# Side-chain substitutions in a minibinder against a nucleotidyltransferase domain protein

The target is a polymerase beta nucleotidyltransferase domain-containing protein, modelled with this sequence: MGIPERWRGHIPLPEGIKGSLEELTPIFEQEGVILAYLFGSLAKTGEVGEREPHDVDLALLTEGKPAWKLWDEISLALGTERLDIADLRRASPVLLFEIIRSGRLIYSSDDAARERFVLDVLHLYRDTAPLRRRQRAALKRRMDRWCEESR

The starting design is a 90-residue minibinder: MSETTRRFLSEAEFQELVDGLEHADDMEAVARRFVKKLLYQGADPLDIFDIFIEAQGRLKDPERIRALIQVLLAVLREFDDQYGLFGLNQ

Here is the predicted structure of the unmutated complex.
């Protein structure tokens, strides 16, 4: 069984990938995308000590269709299968906060919608903090148990 | 397949995870791809953990079974370092 190309690490993204991101606007308009953010390593290009970007990480807010349904179109336009799409309707509060804090907005159909989204994320992040603390504690306990059971 | 796994992966996708964890030269790359996929679809860390426990139960090679926890922990730490998602860096 061979390893699919997407499992082979250290394959660089095509040259000109950042310029290709600008070509996505017609797709976003056609498919009813409200917001698109670039995040992850490609958004952090040039930071000291960081690995070369291996993936294009996009986060999309759509009118209702699952964001992953745009994968083929976007992948074709970018010329790479190293594309991962996060759905802004489904992503966790911590991931949402990271995306708005450190990501780069590359498309917005409506600035008011963007402002409402950002505010909603900030409220969600604040309001879920006690739950997230409990979830971290629970995760640690599950990991410890799993390590014990796997002996 | 558990209900948690069915929420996020089709049967074919889950089988792809199991096959990759069992056979791929780079087990960690398989795990990284699927952890990212699950995170981007909204799975929380406990969901991801439970899905990988179920996948571990499908593995046959004792060496792969034993290695999986350390592989998953490394991948989760990587995403935690990048995004602060799990609070595992203590």
């Amino acid at each position: 069984m061979g390893i699919p190309e997407r499992w082979r690490g250290h394959i660089p993204l095509p040259e000109g990938i950042k310029g290709s991101l600008e070509e996505l606007t017609p797709i976003f308009e056609q498919e009813g995308v409200i917001l698109a953010y670039l995040f992850g390593s490609l958004a952090k290009t040039g930071e000291v000590g960081e690995r070369e970007p291996h993936d294009v990480d996009l986060a999309l807010l759509t009118e209702g269709k699952p964001a992953w349904k745009l994968w083929d179109e976007i992948s074709l336009a970018l010329g790479t299968e190293r594309l991962d799409i996060a759905d802004l309707r489904r992503a966790s509060p911590v991931l949402l906060f990271e995306i708005i804090r450190s990501g780069r907005l590359i498309y917005s159909s409506d600035d008011a919608a963007r402002e409402r989204f950002v505010l909603d994320v900030l409220h969600l992040y604040r309001d879920t903090a006690p739950l997230r603390r409990r979830q971290r504690a629970a995760l640690k306990r599950r990991m410890d148990r799993w390590c014990e059971e796997s002996r | 397949m558990s209900e948690t796994t069915r929420r996020f992966l089709s049967e074919a996708e889950f089988q792809e995870l199991v096959d990759g964890l069992e056979h791929a030269d780079d087990m960690e790359a398989v795990a990284r791809r699927f952890v990212k996929k699950l995170l981007y679809q909204g799975a929380d860390p406990l969901d991801i953990f439970d899905i990988f426990i179920e996948a571990q139960g499908r593995l046959k090679d004792p060496e792969r079974i034993r290695a999986l926890i350390q592989v998953l922990l490394a991948v989760l730490r990587e995403f935690d370092d990048q995004y602060g998602l799990f609070g595992l860096n203590q």

The site has two main parts. Binder helix 3 meets a strand-and-loop region of the target that combines acidic Asp55, Asp57 and Asp84 with nonpolar Phe39 and Ile85, beside helical Val94 and Leu95. Binder helices 4 and 5 lie along a target helix bearing Leu139, Arg142, Met143 and Trp146.

Every structure and binding outcome here is computed, not measured. Each step makes one mutation in the best design so far and is judged against that design.

## Tyrosine in place of Lys36

With tyrosine in place of Lys36, the binder is predicted to bind more weakly than the starting design. The lysine, on helix 3, forms salt bridges with target Asp55, Asp57 and Asp84, whereas the variant cannot be placed reliably on the target. A neutral ring is probably a poor substitute for positive charge beside this acidic cluster. Lys36 stays.

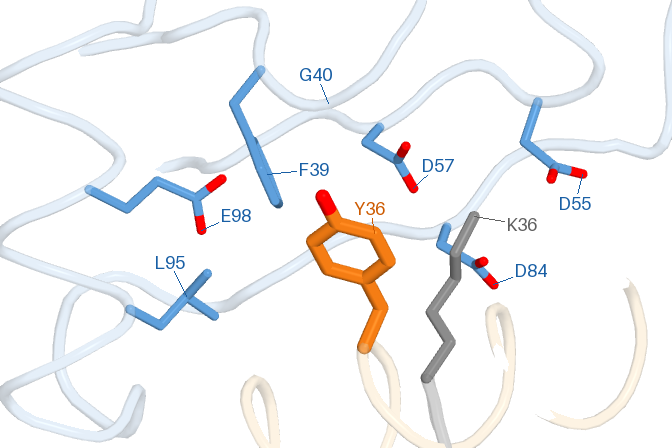
Tyrosine (orange) in place of Lys36 (gray), with target residues including Asp55, Asp57 and Asp84 in blue. In every panel, a dashed line is a polar contact in that particular model; some don't hold up in repeat predictions, and the text doesn't count them.

## Isoleucine in place of Leu39

It would seem that isoleucine in place of Leu39 leaves predicted affinity higher. Either side chain at this helix 3 position only grazes target Leu95, so the contacts do not explain the gain. Ile39 is carried forward.

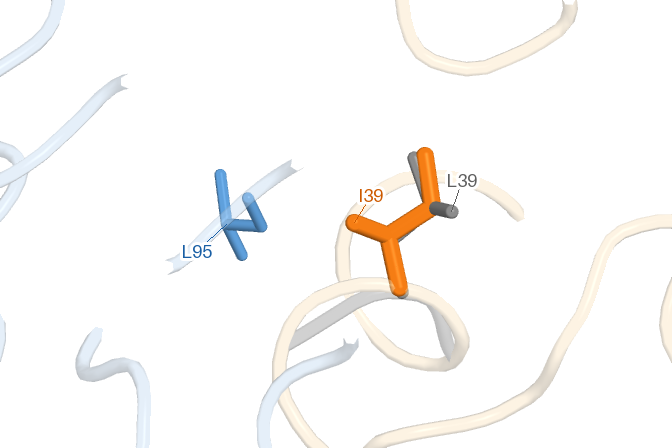
Isoleucine in place of Leu39, with target Leu95.

## Lysine in place of Leu88

Given lysine in place of Leu88, binding is expected to be greatly diminished. The leucine, in the binder's C-terminal loop, rests against target Met143; with lysine, no dependable binding arrangement emerges. The likely cost is bringing a charge onto a nonpolar surface. Leu88 is retained.

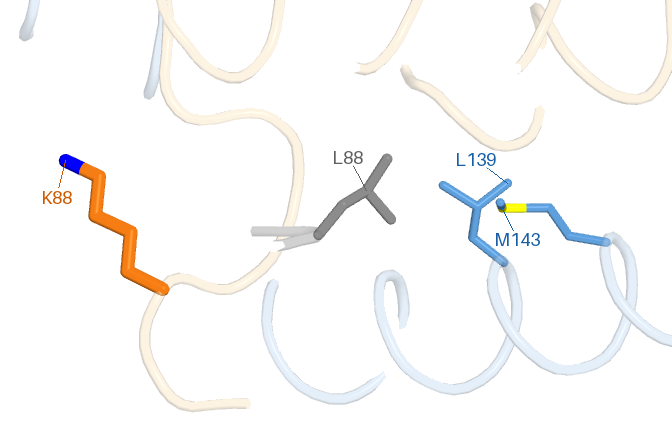
Lysine in place of Leu88, overlaid on the earlier design's pose, with target Leu139 and Met143.

## Isoleucine in place of Gln56

Introduced into helix 4, isoleucine in place of Gln56 compromises computed affinity. Glutamine both lies against target Trp146 and hydrogen-bonds to it. Isoleucine keeps the packing but has no polar group for the bond, which plausibly accounts for the loss. Gln56 stays.

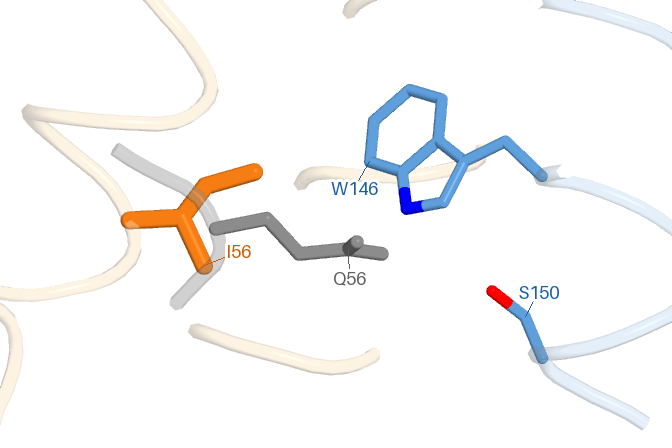
Isoleucine in place of Gln56, with target Trp146 and Ser150.

## Phenylalanine in place of Tyr40

The variant with phenylalanine in place of Tyr40 is predicted to bind worse. From helix 3, either ring nestles among target Phe39, Asp57, Asp84, Ile85, Ala86 and Leu95. Removing the hydroxyl, however, eliminates the hydrogen bond to target Asp57, and a backbone-to-backbone bond with target Asp87 also disappears. Packing alone appears insufficient, and Tyr40 is kept.

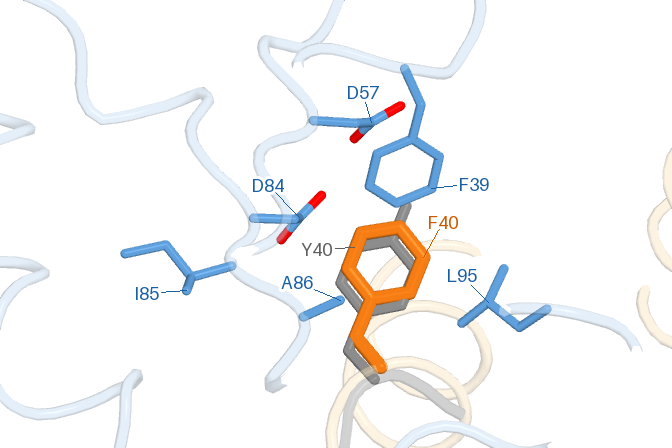
Phenylalanine in place of Tyr40, with target residues including Phe39, Asp57 and Leu95.

## Tyrosine in place of Gly87

With tyrosine in place of Gly87, modelled binding is weaker than for the best design so far. The loop glycine scarcely reaches target Arg136, while tyrosine packs against it, and binder Ile69 gains contact with target Cys147. These additions do not explain the decline; the loop may need glycine's backbone freedom. Gly87 remains.

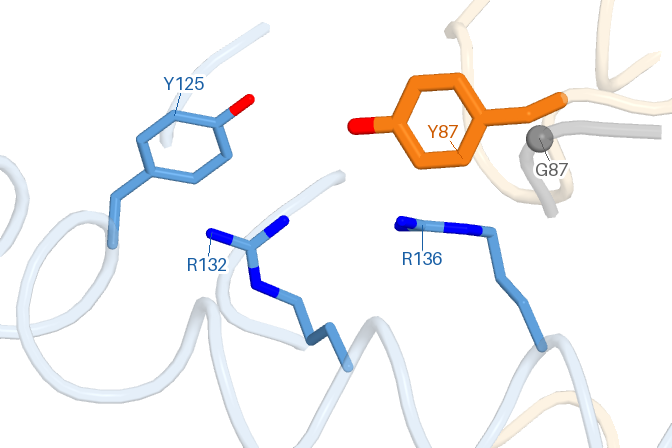
Tyrosine in place of Gly87, with target Tyr125, Arg132 and Arg136.

## Lysine in place of Leu85

It would seem that lysine in place of Leu85 leaves predicted affinity much lower. This loop leucine covers target Val94 and Leu95, and the variant has no trustworthy bound pose. As at binder position 88, a nonpolar patch probably cannot compensate a charged group for the water it loses. Leu85 stays.

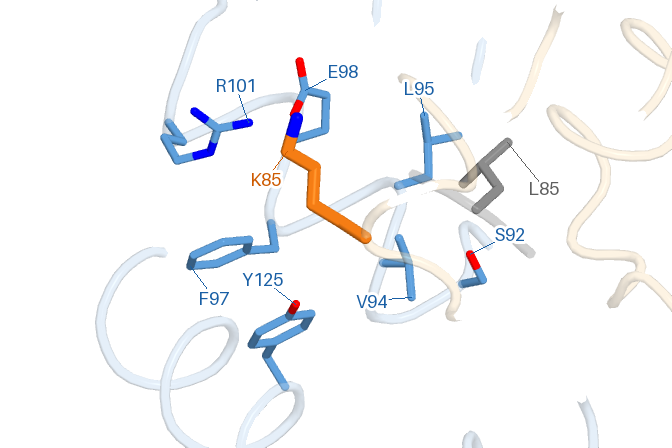
Lysine in place of Leu85, overlaid on the earlier design's pose, with target residues including Val94 and Leu95.

## Valine in place of Leu88

Given valine in place of Leu88, the expectation is diminished binding. Leucine reaches target Met143, but valine makes no lasting target contact, although binder Ile69 picks up target Cys147. Together with the lysine result, this suggests that the position needs length as well as nonpolar character. Leu88 is again retained.

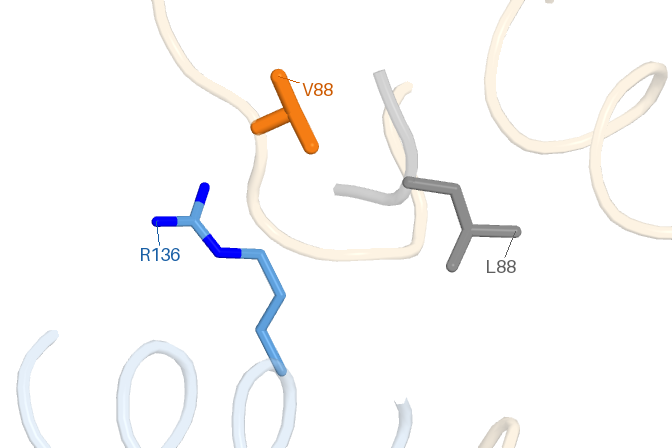
Valine in place of Leu88, with the earlier binder overlaid on the new pose and target Arg136 shown.

## Threonine in place of Asp44

Introduced into the loop before helix 4, threonine in place of Asp44 roughly conserves computed affinity. Aspartate only brushes target Gln135, and threonine has no consistent partner, so little seems to be at stake. Binder Ile69 again gains target Cys147, without evident benefit. The mutation is not adopted.

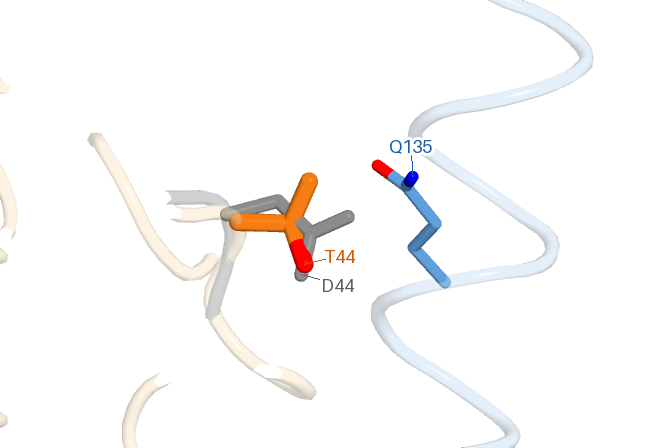
Threonine in place of Asp44, with target Gln135.

## Proline in place of Ile69

The variant with proline in place of Ile69 is predicted to bind better. On helix 5, isoleucine contacts target Trp146 and Ser150, whereas proline contacts Trp146 and Cys147. Elsewhere, binder Glu16 gains a hydrogen bond to target Trp7, and binder Arg33 settles against target Arg6. Proline usually disrupts helices, but here its compact ring or a local bend may improve the fit. Pro69 is carried forward.

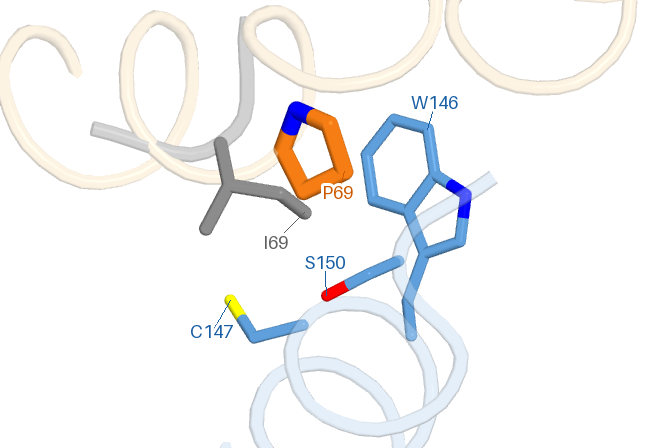
Proline in place of Ile69, with target Trp146, Cys147 and Ser150.

## Isoleucine in place of Glu16

With isoleucine in place of Glu16, modelled binding is about as strong as for the best design so far. This helix 2 position trades its hydrogen bond to target Trp7 for packing against target Pro4, while binder Arg33 loses target Arg6. These peripheral contacts may be minor or may offset one another. Glu16 stays.

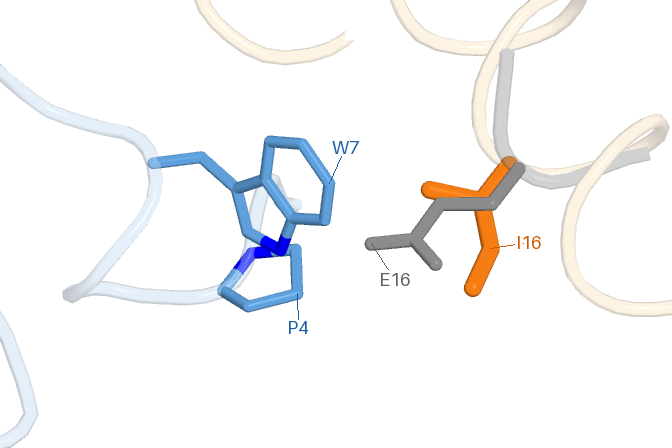
Isoleucine in place of Glu16, with target Pro4 and Trp7.

## Leucine in place of Asp25

It would seem that leucine in place of Asp25 leaves predicted affinity about where it was. Neither loop residue engages the target persistently, which probably explains the tolerance. Binder Gln41 gains a hydrogen bond to the backbone of target Ile85, with no apparent advantage. Asp25 remains.

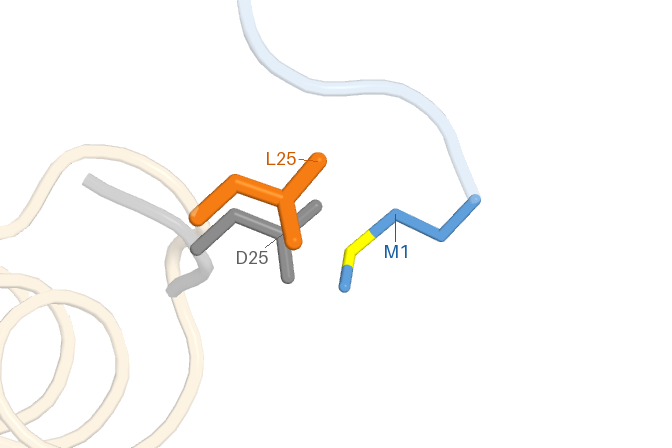
Leucine in place of Asp25, with target Met1.

## Lysine in place of Arg33

Given lysine in place of Arg33, binding is expected to be essentially unaltered. The helix 3 arginine leans on target Arg6 and Trp7, whereas lysine sits close to the like charge of Arg6. Binder Gln41 gains contact with target Trp68, perhaps offsetting any repulsion. Arg33 is kept.

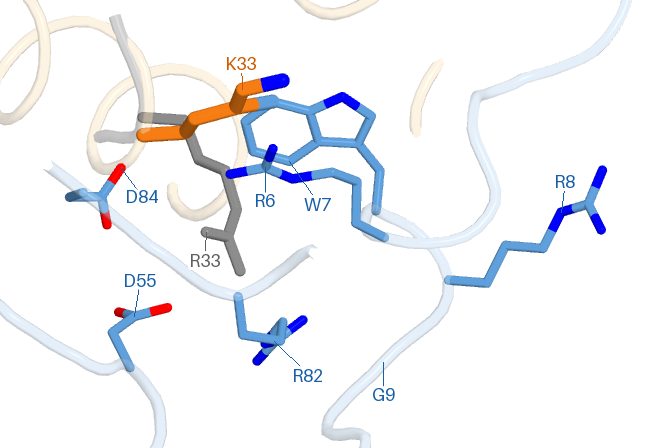
Lysine in place of Arg33, with target residues including Arg6 and Trp7.

## Glycine in place of Pro45

Introduced at the start of helix 4, glycine in place of Pro45 greatly improves computed affinity. Proline presses against target Leu139, which glycine only skims. Elsewhere, binder Gln41 gains a hydrogen bond to the backbone of target Ile85, binder Leu46 meets target Ala138, and binder Leu72 meets target Met143. Binder Glu16 and Phe34 lose contact with target Trp7, as does binder Arg33 with target Arg6.

Removing the rigid ring may let the binder seat more closely along the target helix, at the expense of the periphery. The Gln41 bond is unlikely to suffice, since it also appears with leucine in place of Asp25. Gly45 is carried forward.

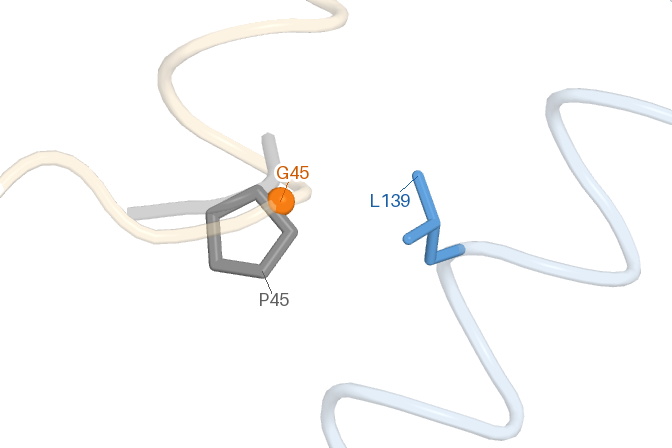
Glycine in place of Pro45, with target Leu139.

## Methionine in place of Pro69

The variant with methionine in place of Pro69 is predicted to bind far worse. Proline now contacts target Trp146, Cys147 and Ser150, and methionine retains all but Ser150. Binder Gln56 loses its hydrogen bond to target Trp146, binder Leu68 leaves the same ring, and binder Leu72 parts from target Met143. The longer side chain may wedge the helices apart. Pro69 stays.

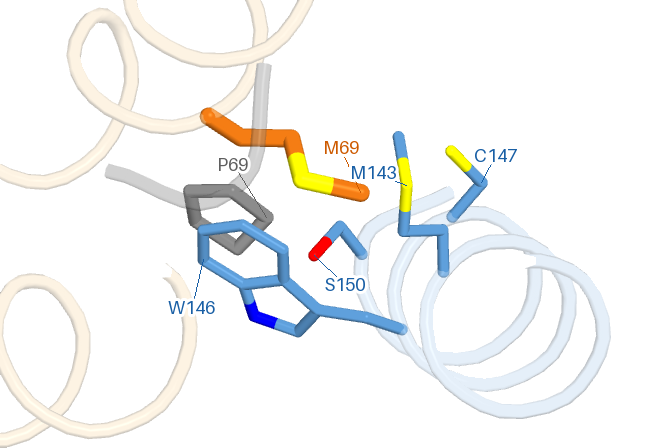
Methionine in place of Pro69, with target Met143, Trp146, Cys147 and Ser150.

## Isoleucine in place of Leu68

With isoleucine in place of Leu68, modelled binding roughly matches that of the best design so far. Both isomers lie against target Trp146 from helix 5, suggesting that nonpolar bulk matters more here than branching. Leu68 is retained.

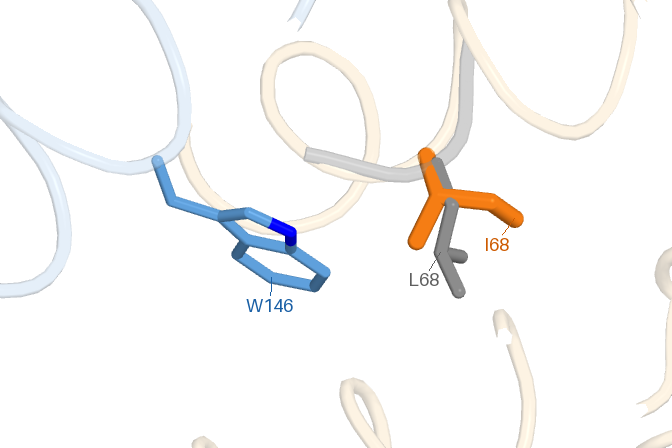
Isoleucine in place of Leu68, with target Trp146.

## The resulting design and the target's preferences

The best design overall carries Ile39, Gly45 and Pro69, and is predicted to bind far better than the starting design: MSETTRRFLSEAEFQELVDGLEHADDMEAVARRFVKKLIYQGADGLDIFDIFIEAQGRLKDPERIRALPQVLLAVLREFDDQYGLFGLNQ

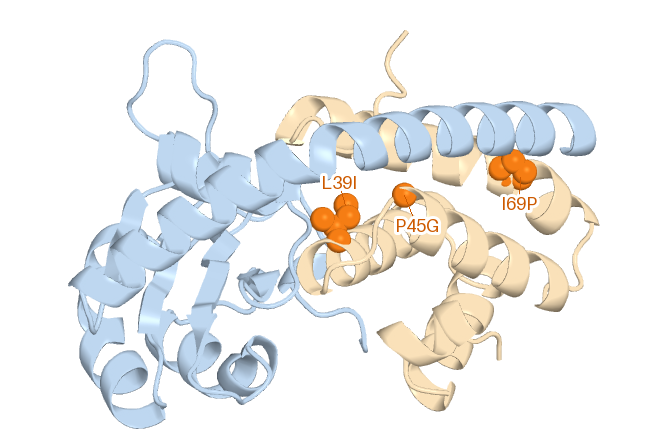
The whole complex, with the target pale blue, the binder pale orange and side chains that differ from the start as orange spheres.

At the target's acidic cluster, the predictions favor positive charge at binder position 36 and a hydroxyl-bearing ring at 40. Around target Trp146, they favor hydrogen-bonding glutamine at binder position 56, either leucine or isoleucine at 68, and compact proline over isoleucine or methionine at 69. Binder Leu46, Phe49, Leu72 and Leu73 also line the target helix, and binder Asp50 pairs with target Arg142, although these positions are untested.

Elsewhere in the binder, the predictions prefer glycine at 45 and 87, isoleucine at 39, and leucines at 85 and 88 to cover nonpolar patches; in the final complex, Leu88 lies against target Leu139 and Lys140. The mutations tried at binder positions 16, 25, 33 and 44 matter little. The predictions argue against putting charge at the loop leucines, shortening Leu88, crowding position 69, or trading the polar interactions of Lys36, Tyr40 and Gln56 for packing alone.